# Nanobody variants against a bacterial HMA domain-containing protein

Target, a bacterial HMA domain-containing protein: MTKVVLSVPAIDCEHCEHAVTTALHPLAGVQSVKVDIEAKLVHLEFDEGQLSLAKVKSVLAEEDYPVESVATFR

Starting nanobody (both chains are numbered sequentially): QVQLVESGGGLVQAGGSLRLSCAASGRSSNFKIMAWFRQAPGKEREFVAAVIATTITVYADSVKGRFTISRDNAKNTVFLQMNSLKPEDTAVYYCAAARNLRDGDVTEDYYYWGQGTQVTVSS

Predicted starting complex, target first:
Amino acid sequence: MTKVVLSVPAIDCEHCEHAVTTALHPLAGVQSVKVDIEAKLVHLEFDEGQLSLAKVKSVLAEEDYPVESVATFR
Amino acid sequence: QVQLVESGGGLVQAGGSLRLSCAASGRSSNFKIMAWFRQAPGKEREFVAAVIATTITVYADSVKGRFTISRDNAKNTVFLQMNSLKPEDTAVYYCAAARNLRDGDVTEDYYYWGQGTQVTVSS
């Protein structure tokens, strides 16, 4: 399982959190999504066999939540 | 300069529990990441757990459900509660801290490191 923390500066409220989780949860391979609104961070665990980090970034960018940086925990 | 000091290691029987602590001293208390790594003899150091900002915790798959990481934001202290310990958990456990998230794999280059505390789990 791939574990990442995404910096998403556009997050600032519960509406933003909902938009992010709604965009990511349906993607095949997503195991969990958690948003820290105050820190503007998204914790994502996913199966890289089904979903690429590039696709994650693309989906969020289309929703106006571009990813600034990605920390990967291996 | 930043110094990280681990404590709480020791010898425990399989199935037992230990609680590790790590206190950061010296400079600023603005670490975004506090984490635990471990290194067994003859192996590369591996990630165990991290706490990021206030609410995000990340665990290696091998410890998920058995270990719990937490931090005391006021004291720059991170804890690792280790339950259901196995002989495979035997290692030197290192505390690490970083000021900011950076792109890429978590690496030694942007962590401050403690000197480590030994955890030995006997069968």

All structures and changes in binding here are predicted rather than measured.

## 1. A53Y, T54A, D105L

With A53Y, T54A and D105L, the binder is predicted to bind much less strongly. In CDR2, Ala53 lies at the edge of target Asp36, Ala39 and Leu41, and Thr54 grazes target Asp36. In CDR3, Asp105 forms a salt bridge with target Arg74. Tyrosine may crowd the first site, and leucine cannot pair with a charge, but the variant has no reliable pose to check either idea.

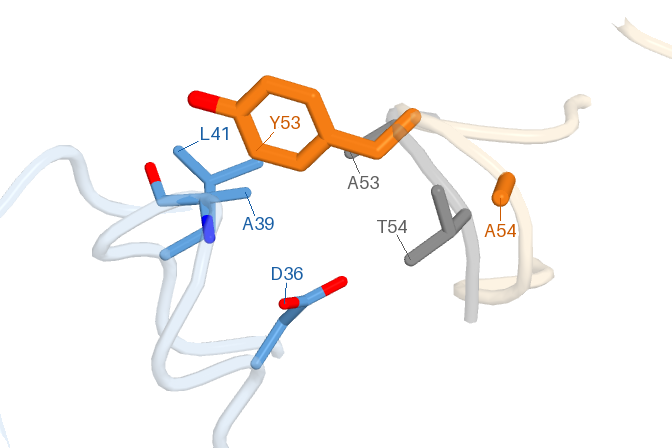
A53Y and T54A overlaid on the earlier pose, with old side chains gray, new ones orange, and target Asp36, Ala39 and Leu41 blue. Dashes in these pictures mark polar contacts in a single prediction; the description keeps to bonds found in a majority of the models.

## 2. A53I, V58S, L101S

The predicted effect of A53I, V58S and L101S is a large reduction in binding. The binder's Val58 rests against target Lys3, His43 and Phe73, and its Leu101 against target Leu41. Serines would shed nonpolar surface at both sites, while isoleucine adds bulk at 53. The variant cannot be placed with confidence, so the cause stays open.

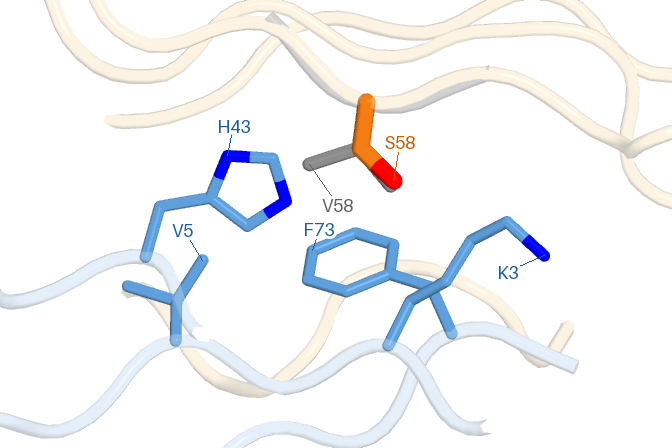
V58S overlaid on the earlier pose, near target Lys3, Val5, His43 and Phe73.

## 3. V106H

Once V106H is introduced, the nanobody is expected to be a far weaker binder. Val106 in CDR3 makes a backbone-to-backbone hydrogen bond with target Thr72 and leans on target Phe73. Histidine keeps neither contact. Other contacts rearrange, and the salt bridge from binder Lys64 to target Glu45 is lost. A larger, polar ring probably fits poorly here.

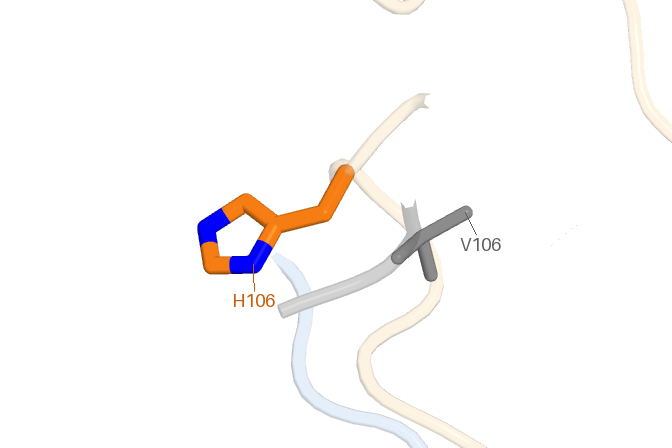
V106H with the old binder overlaid on the new pose, and no target residue near enough to draw.

## 4. V106N

Predicted affinity for the V106N variant goes down. Asparagine also loses the contacts with target Thr72 and Phe73, and binder Val58 leaves target His43. Since a smaller polar residue loses out too, size is probably not the whole story. Valine's nonpolar, strand-favoring side chain may help hold the backbone against the target strand.

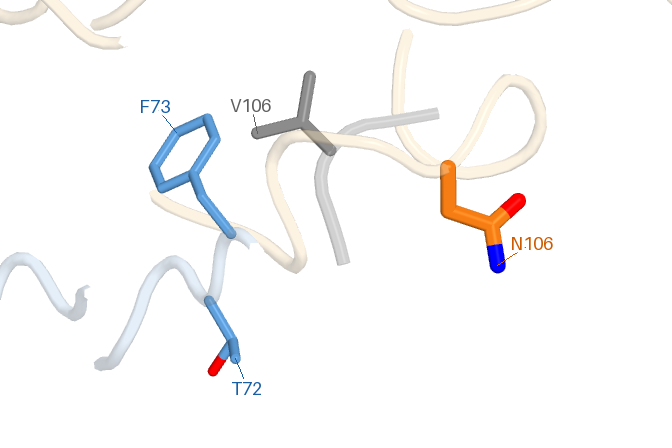
V106N beside target Thr72 and Phe73.

## 5. T54R, T55S, R99P

In the T54R, T55S, R99P variant, modelled recognition of the target is about the same. Binder Ser55 keeps a hydrogen bond to target Asp36 but lacks Thr55's backbone bonds to target Lys34 and Asp36. Arg54 finds no lasting partner, and CDR3 position 99 has none before or after. The starting design remains the running best.

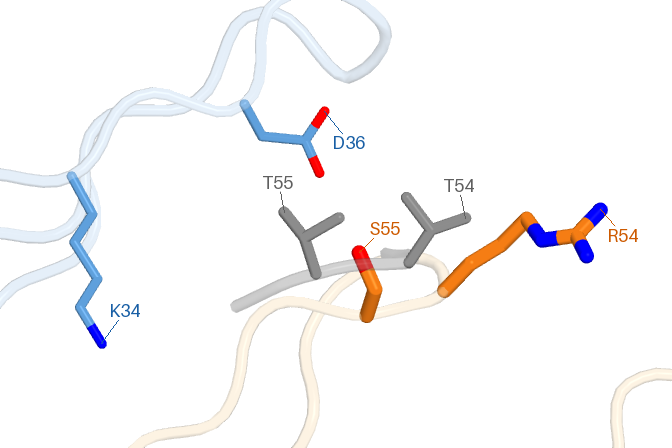
T55S and T54R near target Lys34 and Asp36.

## 6. I52V

I52V likely gives a better binder than the running best, as computed. In CDR2, Ile52 contacts target Phe73, whereas Val52 reaches both Phe73 and Val5. Binder Ile33, Phe47 and Ile56 gain contacts with target Phe73, Arg74 and Val5, respectively, though Thr55 loses its backbone bond to target Lys34. Trimming a methyl group may let the nonpolar surfaces settle closer. I52V is carried forward.

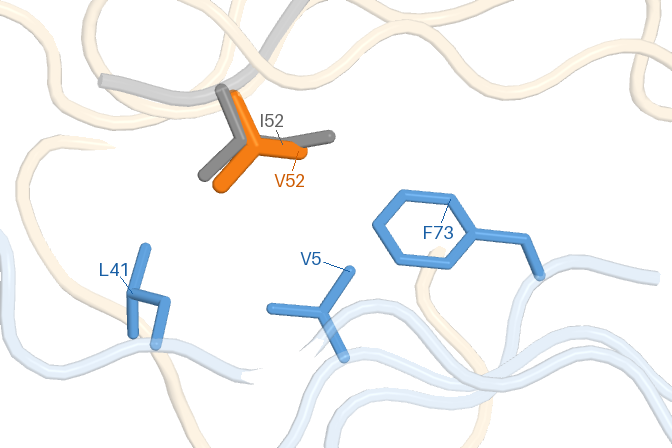
I52V among target Val5, Leu41 and Phe73.

## 7. T57Q, V58H, R102L

Edited by T57Q, V58H and R102L, the binder is expected to bind much less strongly. Its Thr57 only skims target His43, and its Arg102 target Val70 and Ala71. Val58 is more engaged, against target Lys3, His43 and Phe73, so a polar ring there is a plausible cause. No dependable pose emerges to confirm it.

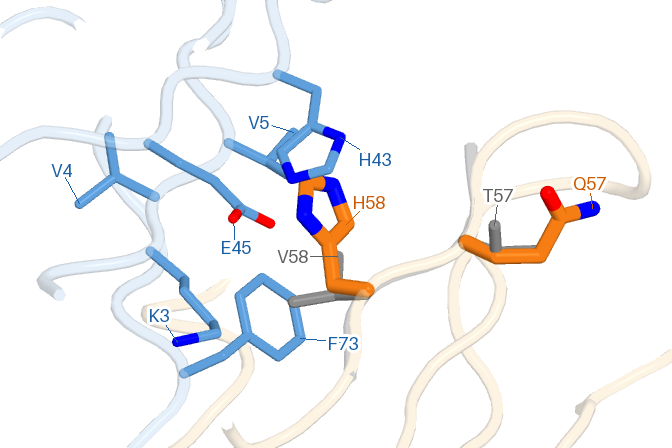
V58H and T57Q overlaid on the earlier pose, near target Lys3, His43, Glu45 and Phe73.

## 8. T57P, L101V, G104A

The computed effect of T57P, L101V and G104A, judged against the running best, is a large reduction. Binder Leu101 now lies against target Val5, Ser7 and Ala71, and Gly104 pairs its backbone with target Val70 and Thr72. Valine shortens the reach, alanine restricts the backbone, and proline could distort CDR2. The variant's pose is too uncertain to separate these.

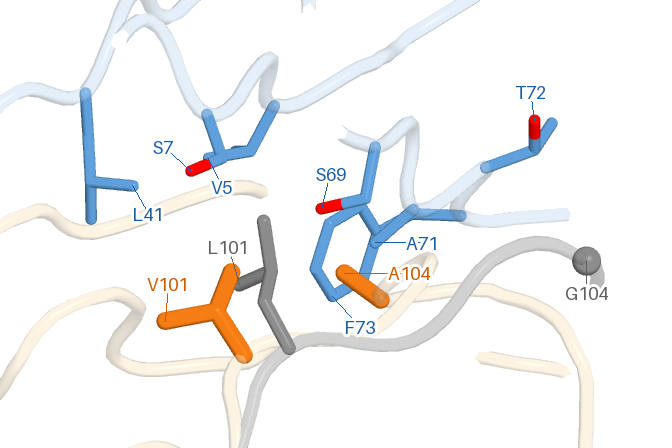
L101V and G104A overlaid on the earlier pose, near target Val5, Ser7, Ala71 and Thr72.

## 9. K32I, A53G, T54N

Once K32I, A53G and T54N are introduced, the nanobody is predicted to become a tighter binder. In CDR1, Lys32 has no steady partner, while Ile32 meets target Leu41, a natural nonpolar match. Binder Asn54 and Thr55 gain backbone hydrogen bonds to target Asp36. Gly53 stays as peripheral as alanine, though its flexibility may help the loop turn. The edits share the credit, and all are carried forward.

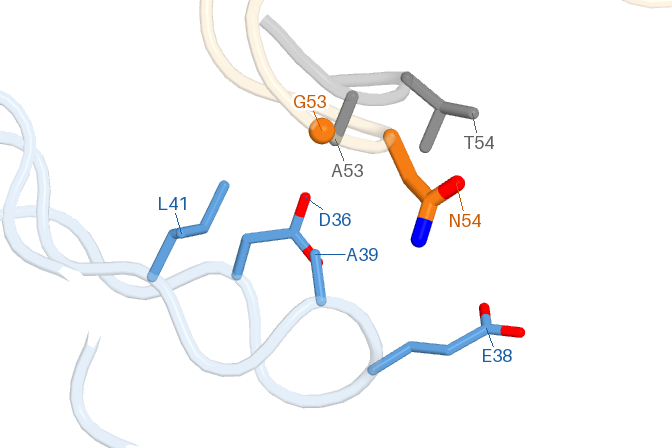
A53G and T54N near target Asp36, Glu38, Ala39 and Leu41.

## 10. S28T, T55S, Y111A

Predicted affinity for the S28T, T55S, Y111A variant falls sharply. Binder position 28 stays out of contact, and Ser55 trades threonine's side-chain contacts with target Asp36 for a backbone bond to Lys34. Ala111 loses tyrosine's light touch on target Phe73. Binder Val52 also leaves Phe73, and Asp103 loses its bond to target Val70. Tyr111 may brace CDR3, but it is not tested alone.

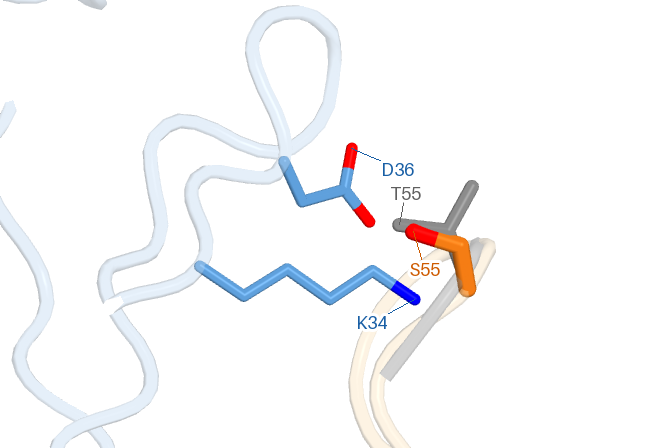
T55S beside target Lys34 and Asp36.

## 11. T55S, T107S, Y110A

In the T55S, T107S, Y110A variant, computed recognition of the target is better. Binder Ser55 keeps only the backbone bond to target Asp36, position 107 stays uninvolved, and Ala110 gives up a slight contact with target Ala71.

The gains lie elsewhere. Binder Tyr59 makes a backbone bond to target Lys3, and Val106 recovers its contacts with target Thr72 and Phe73, which had lapsed in the running best. CDR3 may be seated more favorably. All three edits are carried forward, but T55S has now accompanied neutral, poorer and better outcomes, so it earns no separate credit.

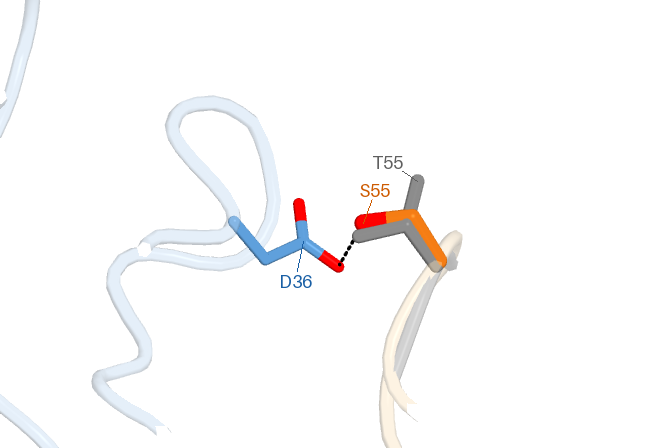
T55S beside target Asp36.

## 12. I56V

I56V is predicted to give a much poorer binder than the running best. Ile56 in CDR2 spans target Val5, Asp36, Leu41 and His43, while valine retains only His43. A new contact from binder Val52 to target Leu41 does not compensate. The same trim that helps at 52 seems to leave this site underfilled.

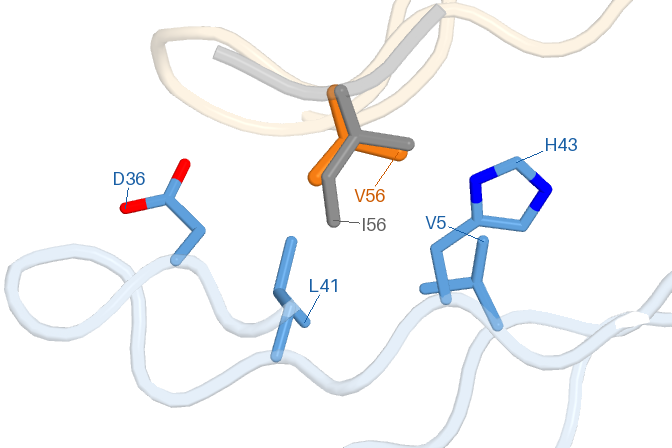
I56V among target Val5, Asp36, Leu41 and His43.

## 13. L101D, G104D, V106A

With L101D, G104D and V106A, the binder should bind far less strongly, according to the prediction. Its Leu101 covers target Val5, Ser7, Ser69 and Ala71, but Asp101 merely brushes Ser69. Asp104 loses glycine's backbone pairing with target Val70 and Thr72, and Ala106 loses Thr72 and Phe73. Carboxylates probably suit this largely uncharged strand edge poorly.

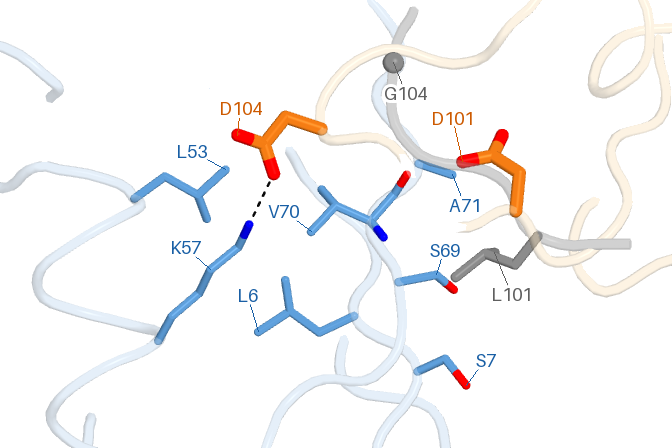
L101D and G104D near target Ser7, Lys57, Ser69, Val70 and Ala71.

## 14. N54H

The modelled effect of N54H is about neutral. Binder His54 keeps the backbone bond to target Asp36 and adds contacts with target Glu38 and Ala39, with no evident benefit. The backbone appears to matter more than the side chain here. Asn54 stays.

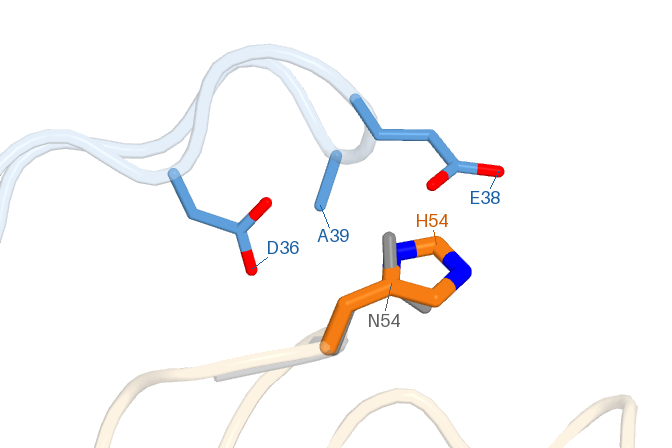
N54H near target Asp36, Glu38 and Ala39.

## 15. I32A, N54S, D103P

Once I32A, N54S and D103P are introduced, the nanobody is modelled as a much weaker binder. Its Ala32 no longer reaches target Leu41, while Ser54 still bonds to target Asp36. Pro103 touches target Glu68, replacing aspartate's contact with Ser69 and hydrogen bond to the Val70 backbone. Binder Leu101 and Gly104 also lose contacts, suggesting that CDR3 has slipped.

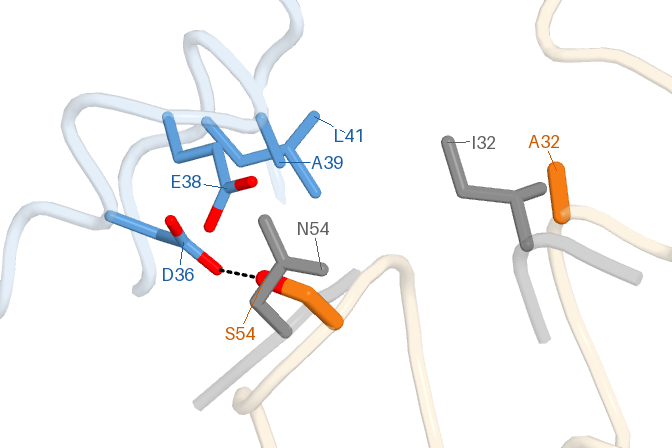
N54S and I32A near target Asp36, Glu38, Ala39 and Leu41.

## 16. N54Q, L101E, D103L

Predicted affinity for the N54Q, L101E, D103L variant drops steeply. Binder Gln54 keeps its bond to target Asp36 and adds one to Glu38. However, Glu101 has no stable contact, and Leu103 moves onto target Ser7 and Ala71 without bonding to Val70. Gly104's backbone pairing also disappears, so the damage probably lies in CDR3.

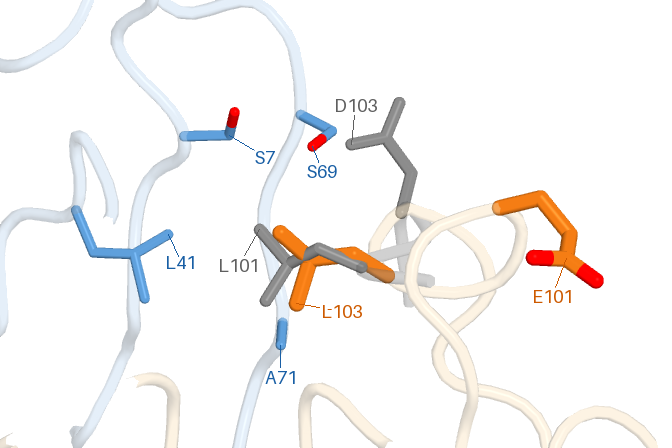
D103L and L101E, with the old binder overlaid on the new pose, near target Ser7, Leu41, Ser69 and Ala71.

## 17. I32L, N54R, G104N

In the I32L, N54R, G104N variant, predicted recognition is poorer. Binder Leu32 only grazes target Leu41, and both Arg54 and Ser55 lack the backbone bonds to target Asp36. Asn104 loses the pairing with target Val70 and Thr72. Each edited site loosens, so none can be singled out.

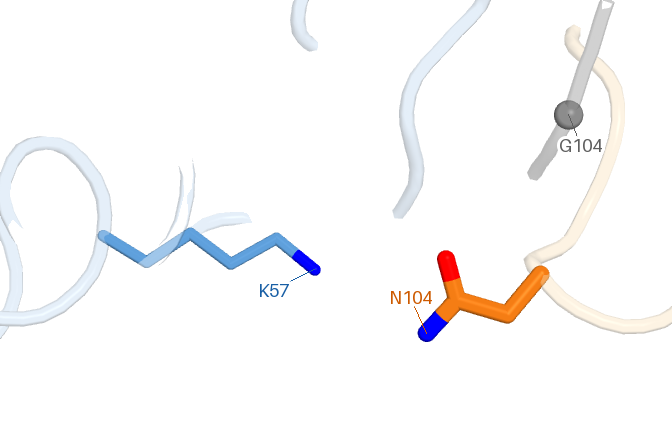
G104N, with the old binder overlaid on the new pose, near target Lys57.

## 18. I33Y, S55R, T57L

I33Y, S55R and T57L likely make a far poorer binder than the running best, by prediction. Binder Tyr33 still contacts target Phe73, and Leu57 stays marginal at target His43. Arg55 exchanges the backbone bond to target Asp36 for a salt bridge with Glu38, and Asp105 lies less closely against target Arg74. These modest shifts do not fully explain the loss.

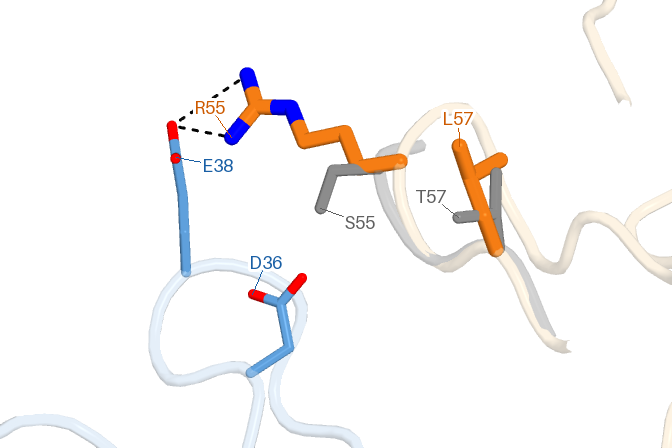
S55R and T57L, with the old binder overlaid on the new pose, near target Asp36 and Glu38.

## 19. L101W, D103T, V106Q

Edited by L101W, D103T and V106Q, the binder is computed to bind much less strongly. Its Trp101 spreads over target Val5, Leu6, Ser7, Leu41 and Ala71 but loses leucine's backbone bond to Ser69. Thr103 drops the bond to target Val70, and Gln106 pairs with Val70 instead of Thr72. Binder Gly104 also loses target Thr72. Broader coverage apparently cannot offset a shifted backbone pairing.

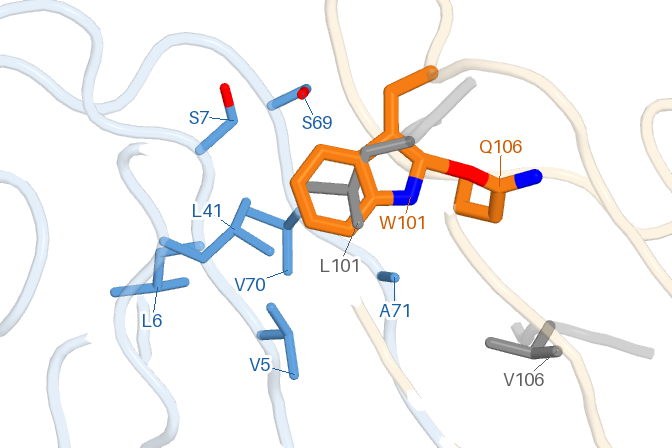
L101W and V106Q near target Val5, Ser7, Leu41, Val70 and Ala71.

## What the predictions favor

The best design is variant 11, which carries K32I, I52V, A53G, T54N, T55S, T107S and Y110A. It has a confidently modelled interface and is predicted to bind far better than the start.

Its sequence: QVQLVESGGGLVQAGGSLRLSCAASGRSSNFIIMAWFRQAPGKEREFVAAVVGNSITVYADSVKGRFTISRDNAKNTVFLQMNSLKPEDTAVYYCAAARNLRDGDVSEDAYYWGQGTQVTVSS

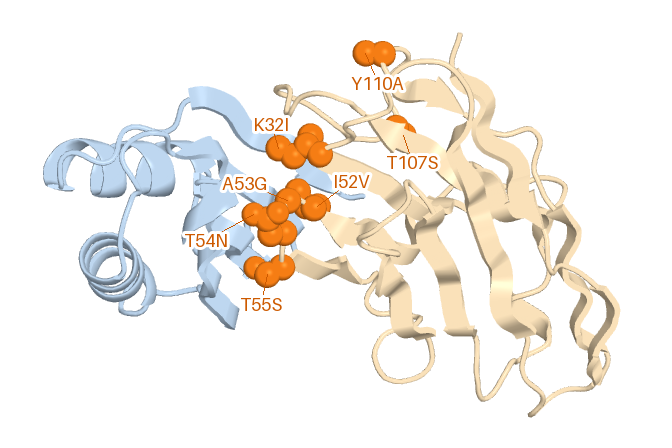
The final complex, with the target pale blue, the binder pale orange and side chains changed from the start as orange spheres.

The predictions favor well-fitted nonpolar side chains over target Val5, Leu41, His43 and Phe73. Single edits support valine over isoleucine at binder position 52, and isoleucine over valine at 56. Binder Ile32, Ile33, Phe47, Ala50, Val58 and Leu101 complete this surface.

They also favor CDR3 aligned along target Ser69 to Phe73, with leucine at 101, aspartate at 103, glycine at 104 and valine at 106. Among these, only 106 is tested alone, and both polar replacements weaken predicted binding.

In CDR2, backbone bonds from 54 and 55 to target Asp36 accompany a small residue at 53, while 54 accepts asparagine or histidine. Binder Asp61, Lys64 and Asp105 form salt bridges with target Lys3, Glu45 and Arg74, respectively, though their individual worth is untested.

The predictions argue against shortening binder Ile56 or making Val106 polar. On the weaker evidence of combined edits, they also disfavor bulk at 53, polar residues at 58 or 101, and any side chain at 104. Added contacts with target Glu38 bring no evident gain.